Researcher: The surface of RelE, an addiction module toxin from Bacteroidota, mixes oily side chains with polar and charged ones. How can a nanobody cover the former without depriving the latter of hydrogen-bond partners? Both chains here are numbered sequentially, without an antibody numbering scheme.

Target: MLIKDFKLIHTDFVKKLVNTELYEMRVSVGTNEYRSILFSIDHENIIEATQVVILNGFLKKSTKDYNKQIKKAEKILNNLES

Starting nanobody: QVQLQESGGGLVQAGGSLRLSCTTSGLTSNGYVLSWFRQAPGEEREFVGAILRKIGLTDYADSVKGRFTISRDNAKNTFYLQMNSLKTEDTAVYYCAAIRIRRNRRGRWKRYWGQGTQVTVSS

Predicted structure:
Amino acid sequence: MLIKDFKLIHTDFVKKLVNTELYEMRVSVGTNEYRSILFSIDHENIIEATQVVILNGFLKKSTKDYNKQIKKAEKILNNLES
Amino acid sequence: QVQLQESGGGLVQAGGSLRLSCTTSGLTSNGYVLSWFRQAPGEEREFVGAILRKIGLTDYADSVKGRFTISRDNAKNTFYLQMNSLKTEDTAVYYCAAIRIRRNRRGRWKRYWGQGTQVTVSS
Repeated sequence: MLIKDFKLIHTDFVKKLVNTELYEMRVSVGTNEYRSILFSIDHENIIEATQVVILNGFLKKSTKDYNKQIKKAEKILNNLES
Repeated sequence: QVQLQESGGGLVQAGGSLRLSCTTSGLTSNGYVLSWFRQAPGEEREFVGAILRKIGLTDYADSVKGRFTISRDNAKNTFYLQMNSLKTEDTAVYYCAAIRIRRNRRGRWKRYWGQGTQVTVSS
């Protein structure tokens, strides 16, 4: 988990996740495509955000694994509130 | 209502150290990011570093990594900026800030600011 001074220039690599305040960002390293689950702490629009919290990162292996990683990210976020 | 107040600013020689404090009130949960920013004359306010109140995870701007350390003391509702190996370019007004991790009930984030404390680094 990581706090970043971060500015997104291109929205094709970021999408909002349904029924959450979370976003998915795609990161390509060589031939692998990683996912990072993040949220903004300073703007309503993720494109305008200058600070984000990256909750986790993973290599997408399957839809089942992806949903598991989303649930882990939501659990981390809820724990930060408590 | 969240309130923040900085203290500990002053004049220090290059290579020296200084510790800033930010006393907070009104933080009713752990769900905050606590941050330091700075602003030099004629420049925009610049991120220095942050700490997650709940777990103490920190991150820093590249310009201060290895020299500055953020910590917190939840019993005193205070967080700190320890500044070591100070350089003249660190001269600025330093601000502490807090932002709730979740949006408020109106779907918005609100960032709260202190009034700032001057740090001047002389050669």

Modeller: All structures and binding effects here are computed, not measured, and may be mistaken. The starting nanobody has no reliably predicted position on the target. Each trial edits the best design so far, the parent, and is compared with it.

Researcher: The first trial combines G31F and V33I in CDR1 with G107S in CDR3. How does it fare?

Modeller: It underperforms in silico. All three side chains grow, but the variant is as hard to place as the parent, so no contact explains the result and no single edit can be blamed.

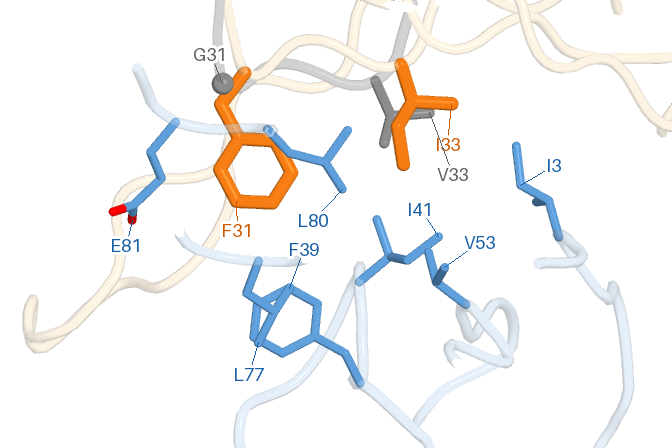
G31F and V33I near target F39, I41, L80 and E81, with old side chains gray, new ones orange and target residues blue. Throughout, dashed lines are the polar contacts of just the one model drawn; the description keeps to bonds found in a majority of the models.

Researcher: What about I99P in CDR3?

Modeller: Predicted affinity falls. Proline restricts the backbone and removes an amide hydrogen, which may disturb the loop, but there is still no dependable complex to check that against.

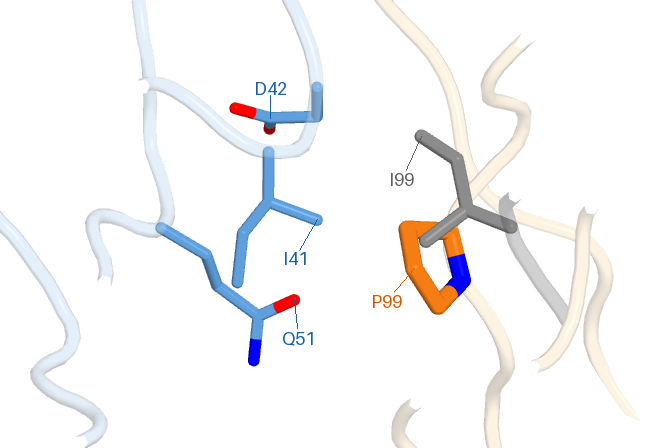
I99P with target I41, D42 and Q51.

Researcher: And S29E in CDR1?

Modeller: That edit is expected to hurt. It replaces a small hydroxyl side chain with a longer acidic one. The binding position stays uncertain, leaving the cause open and the starting design as the parent.

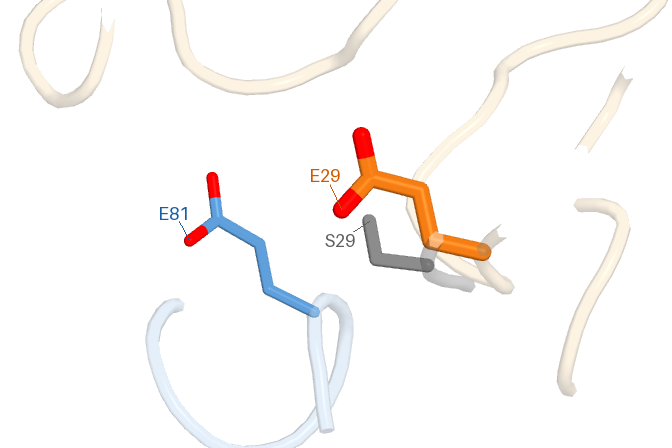
S29E with target E81.

Researcher: What does G31D do in CDR1?

Modeller: Predicted affinity rises, and this becomes the parent. A credible complex now emerges, with binder D31 resting against target E81. Two acids are hardly natural partners, so that contact does not explain the gain. Aspartate may instead favor a useful shape of the loop.

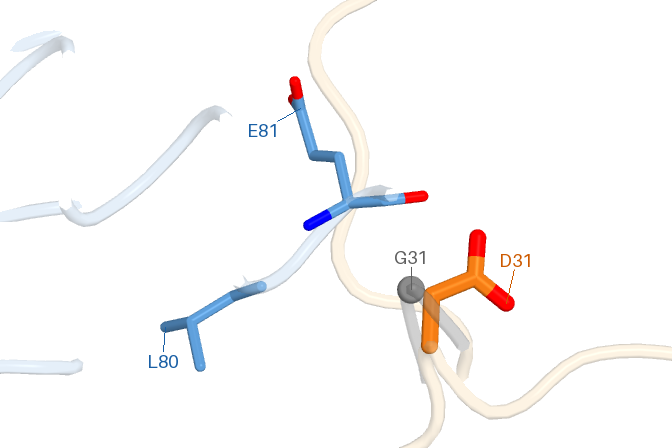
G31D beside target L80 and E81.

Researcher: How does I51F in CDR2 compare?

Modeller: It is computed to be unfavorable. The isoleucine only grazes target I3, and phenylalanine keeps no lasting contact. Binder K54 also loses its hydrogen bonds to target S82, which pairs with binder D31 instead. The ring may be displacing CDR2.

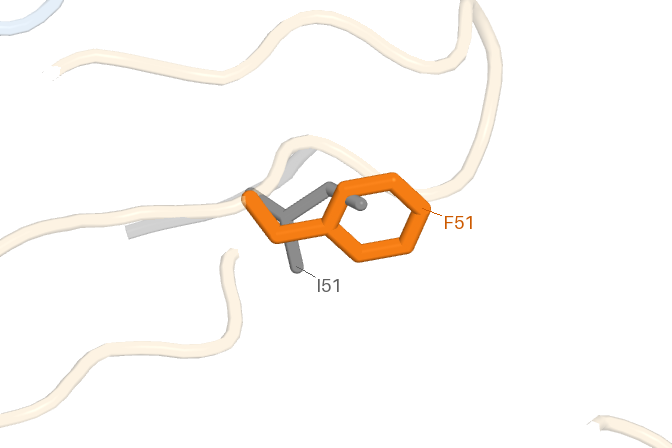
I51F, with no target residue near enough to draw.

Researcher: What happens with R103D in CDR3?

Modeller: Predicted affinity falls sharply. The arginine lies against target E21, F39, L77 and E81, hydrogen-bonds to N78, and holds E81 through both a salt bridge and its own backbone. With aspartate, the nanobody can no longer be placed reliably. A short acid presumably lacks both the reach and the charge for this spot between glutamates.

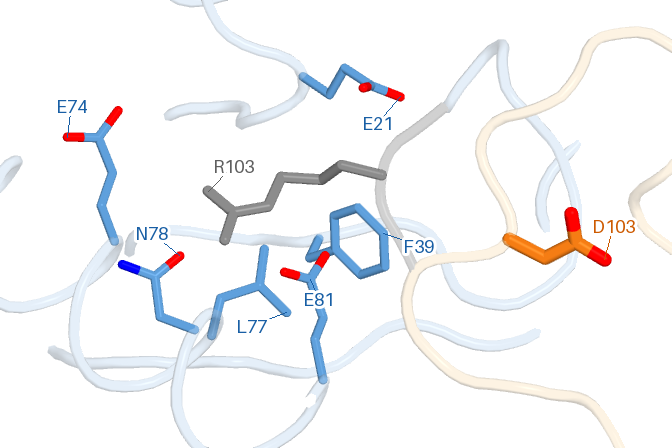
R103D, laid onto the parent's pose, with target E21, F39, L77, N78 and E81.

Researcher: Suppose L52I in CDR2 comes together with R102T and W109Q in CDR3?

Modeller: The combination outperforms in silico, and all three edits are carried forward. Binder I52 keeps the leucine's hydrophobic contacts with target I3 and L80 but lets go of M1. Position 102 only brushes target F39 and E81 with either residue. The tryptophan spread across target I41 through E44, whereas Q109 sits against D42 and forms a backbone-to-backbone hydrogen bond with it.

Elsewhere, binder R105 gains a hydrogen bond to target S40 and contact with E44, and binder K54 settles against target N79. Binder I101 leaves target F39, and binder N104 loses a backbone bond to target E21. CDR3 may fit better overall, but no edit can be credited alone.

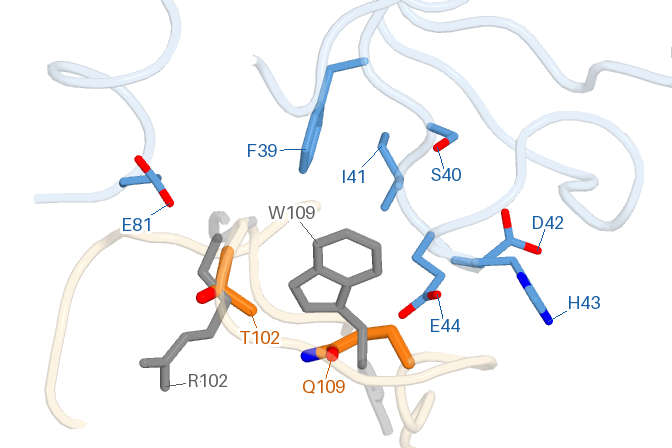
W109Q and R102T with target F39 through E44 and E81.

Researcher: What if that position changes again, with Q109I?

Modeller: Predicted affinity is lower. Isoleucine touches target D42, H43 and E44, but the backbone bond to D42 disappears. Binder G107 loses its backbone pairing with target E44, and binder R105 trades a bond to target S40 for one to the I41 backbone. As with tryptophan, a hydrophobic residue here touches more of the target yet seems to align the backbones less well.

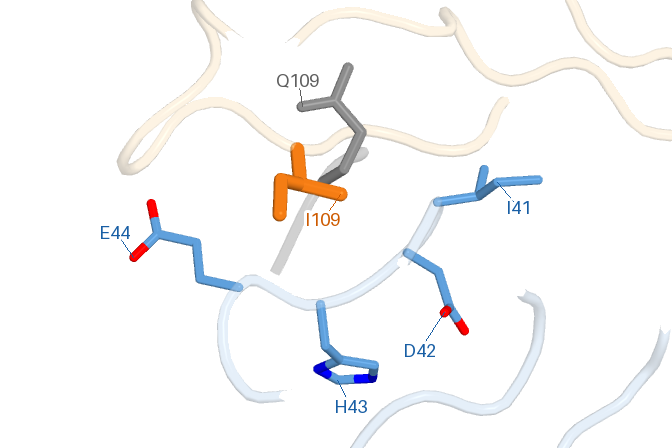
Q109I with target I41, D42, H43 and E44.

Researcher: How about S35D in CDR1?

Modeller: It is expected to help, and it joins the parent. Serine and aspartate both hydrogen-bond to target Q51, so the gain involves no new partner. A carboxylate may simply accept a hydrogen bond from the glutamine's amide more effectively.

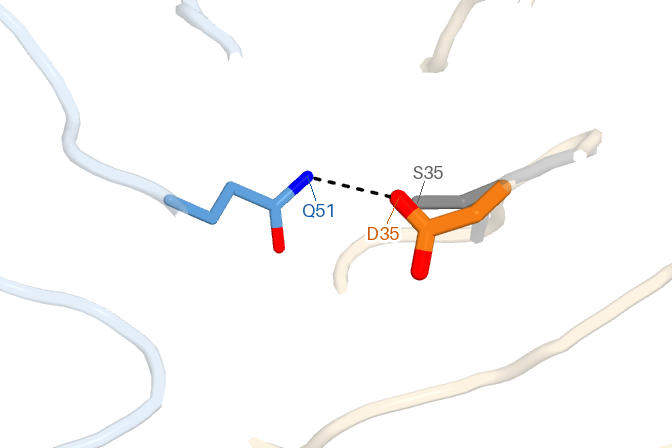
S35D with target Q51.

Researcher: And L57T in CDR2?

Modeller: Predicted affinity is essentially unchanged, so the parent stays. Leucine rests on target M1, while the smaller threonine only skims M1 and I3. That hydrophobic contact apparently contributes little.

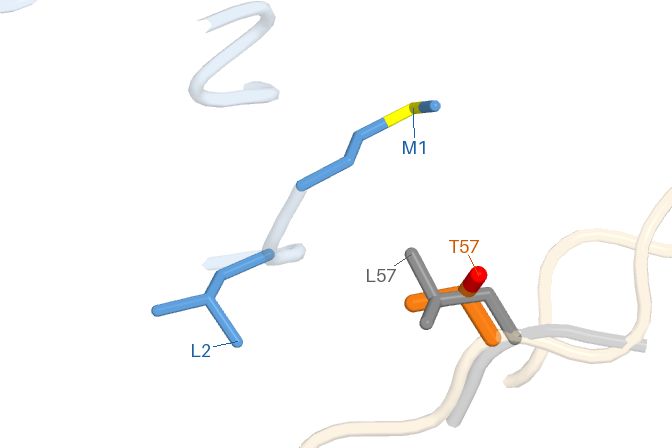
L57T beside target M1 and L2.

Researcher: What comes of I101L in CDR3?

Modeller: The variant underperforms in silico. Leucine keeps the isoleucine's contact with target L80 and also reaches F39, but binder V33 loses touch with target I41. The two side chains are the same size, so the position of the branch probably matters to how this hydrophobic cluster fits together.

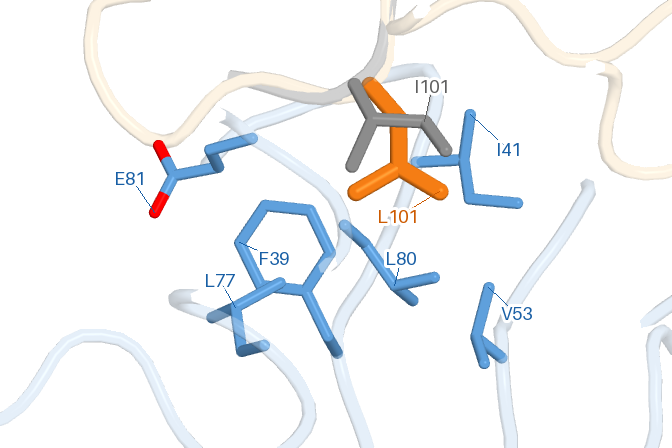
I101L among target F39, I41, L77 and L80.

Researcher: Take D31F in CDR1 with R105S and R111K in CDR3. What is the result?

Modeller: Together they are computed to be strongly unfavorable. Binder F31 extends the aspartate's contact with target E81 to L80 and S82, and K111 keeps the arginine's hydrogen bond to target Q51. The conspicuous loss is at 105. Arginine there lies along target F39 and E44 and hydrogen-bonds to S40 and the H43 backbone, while serine merely brushes E44. Binder K54 also loses its bonds to target S82, and binder G107 its backbone pairing with target E44. R105S is a plausible cause, though this trial cannot isolate it.

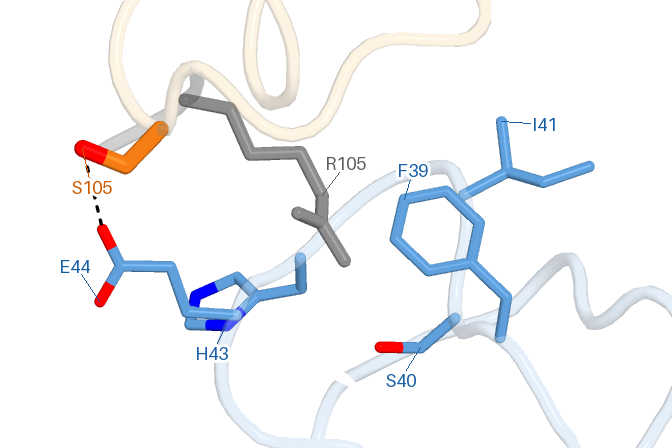
R105S with target F39, S40, H43 and E44.

Researcher: What does I101S do in CDR3?

Modeller: Predicted affinity drops steeply. The isoleucine meets target L80, and with serine the complex becomes uncertain altogether. A small polar residue probably leaves a gap in a hydrophobic patch. Taken with the leucine result, this suggests that both bulk and shape count.

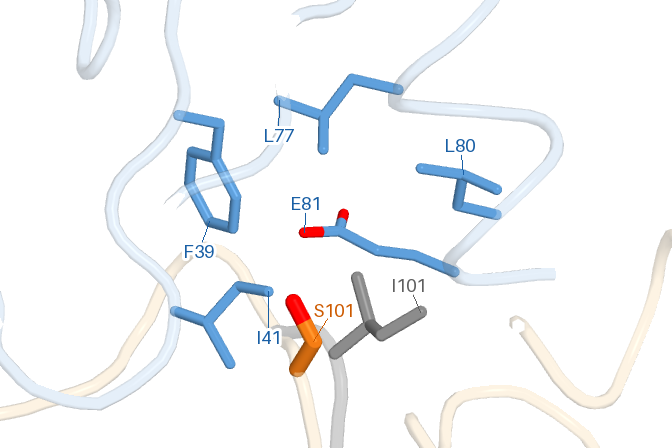
I101S with target F39, I41, L77 and L80.

Researcher: And R103P, in the same loop?

Modeller: It is expected to hurt badly. The arginine's network around target N78 and E81 gives way to no trustworthy placement at all. Proline cannot form the salt bridge or donate a backbone hydrogen bond. Since a neutral replacement and an acidic one both do so poorly, losing arginine itself is the likely common cause.

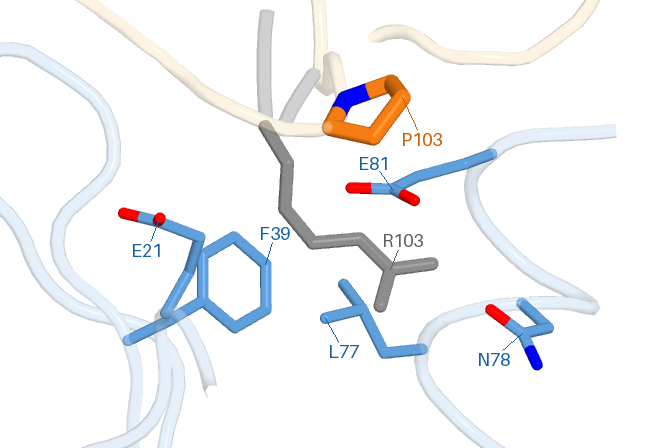
R103P with target E21, F39, L77, N78 and E81.

Researcher: How does G107E in CDR3 turn out?

Modeller: Predicted affinity falls. Glycine hydrogen-bonds through its backbone to target E44, including to that residue's own backbone, whereas glutamate holds no stable contact. The loop rearranges: binder R105 leaves target F39 and S40 for a salt bridge with E44, and binder R108 moves into its place. Glycine may permit a close approach that a larger, acidic residue cannot make beside E44.

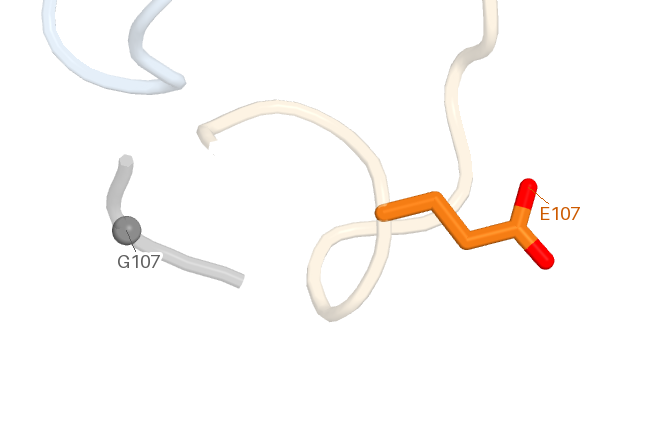
G107E, with the parent laid onto the new pose and no target residue near enough to draw.

Researcher: What about I51Y in CDR2?

Modeller: Predicted affinity is lower with tyrosine. The light touch on target I3 goes. Binder K54 shifts against target L80 and loses hydrogen bonds to N79 and the S82 backbone, while binder R103 comes away from target F39. Both aromatic replacements disturb K54, which suggests that I51 mainly supports the shape of CDR2.

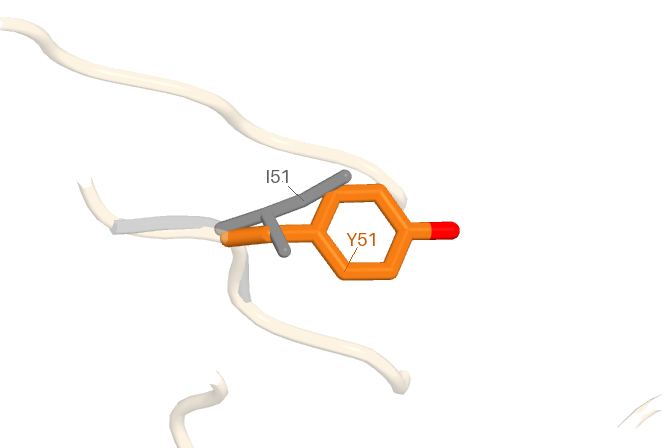
I51Y, with no target residue close enough to show.

Researcher: And D59E, also in CDR2?

Modeller: It is computed to be about neutral, and the parent is retained. Both acids touch target I3, but the longer glutamate loses the salt bridge with target K4. That ion pair seems to add little, perhaps because water competes for it.

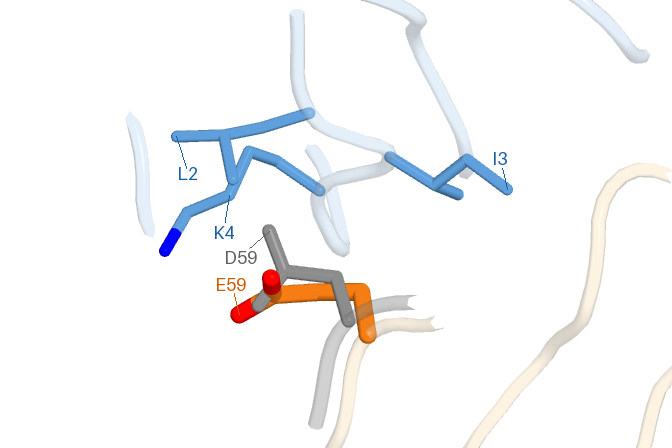
D59E with target L2, I3 and K4.

Researcher: What is the effect of K54Q in CDR2 with R108Y and R111L in CDR3?

Modeller: The set underperforms by a wide margin in silico. In the parent, K54 hydrogen-bonds to target N79 and S82. R108 forms a salt bridge with target D42, leans on H43 and bonds to the E48 backbone, and R111 bonds to target Q51. The variant has no dependable binding position. Removing three positive charges facing a largely acidic site is a likely reason, but their separate shares are unknown.

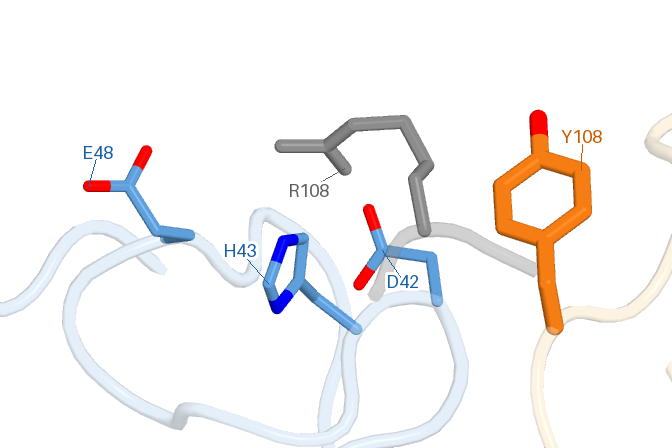
R108Y, laid onto the parent's pose, with target D42, H43 and E48.

Researcher: Which design comes out best overall?

Modeller: The one carrying G31D, S35D, L52I, R102T and W109Q. Its predicted affinity is far higher than that of the starting nanobody, and its interface is modelled with confidence.

Final nanobody: QVQLQESGGGLVQAGGSLRLSCTTSGLTSNDYVLDWFRQAPGEEREFVGAIIRKIGLTDYADSVKGRFTISRDNAKNTFYLQMNSLKTEDTAVYYCAAIRITRNRRGRQKRYWGQGTQVTVSS

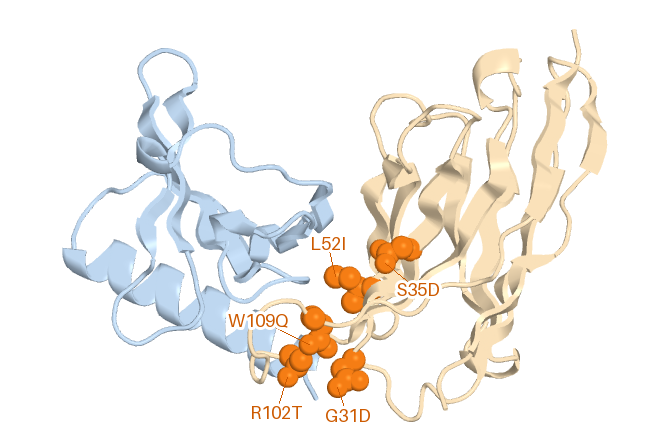
The whole final complex, with the target pale blue, the binder pale orange and side chains that differ from the start as orange spheres.

Researcher: So what does this target want from a binder?

Modeller: The predictions favor hydrophobic contact on target I3, I41 and L80, surrounded by basic side chains and hydrogen bonds. The clearest needs in the binder are arginine at 103, reaching target N78 and E81, and isoleucine at 101, against target L80. Glycine at 107 and glutamine at 109 suit backbone pairing with target E44 and D42. Aspartate is favored at 35, facing target Q51, and over glycine at 31. Binder K54, R105, R108 and R111 supply much of the remaining polar network, although the case for them rests on contacts and combined edits. Positions 57 and 59 tolerate the modest changes tried.

The predictions argue against aromatic rings at 51, isoleucine at 109, glutamate at 107, and changing the bulk or branching at 101. Extra contact is a poor trade when it comes with lost backbone pairing, and the design should keep its long, positively charged side chains where they meet the target's acids.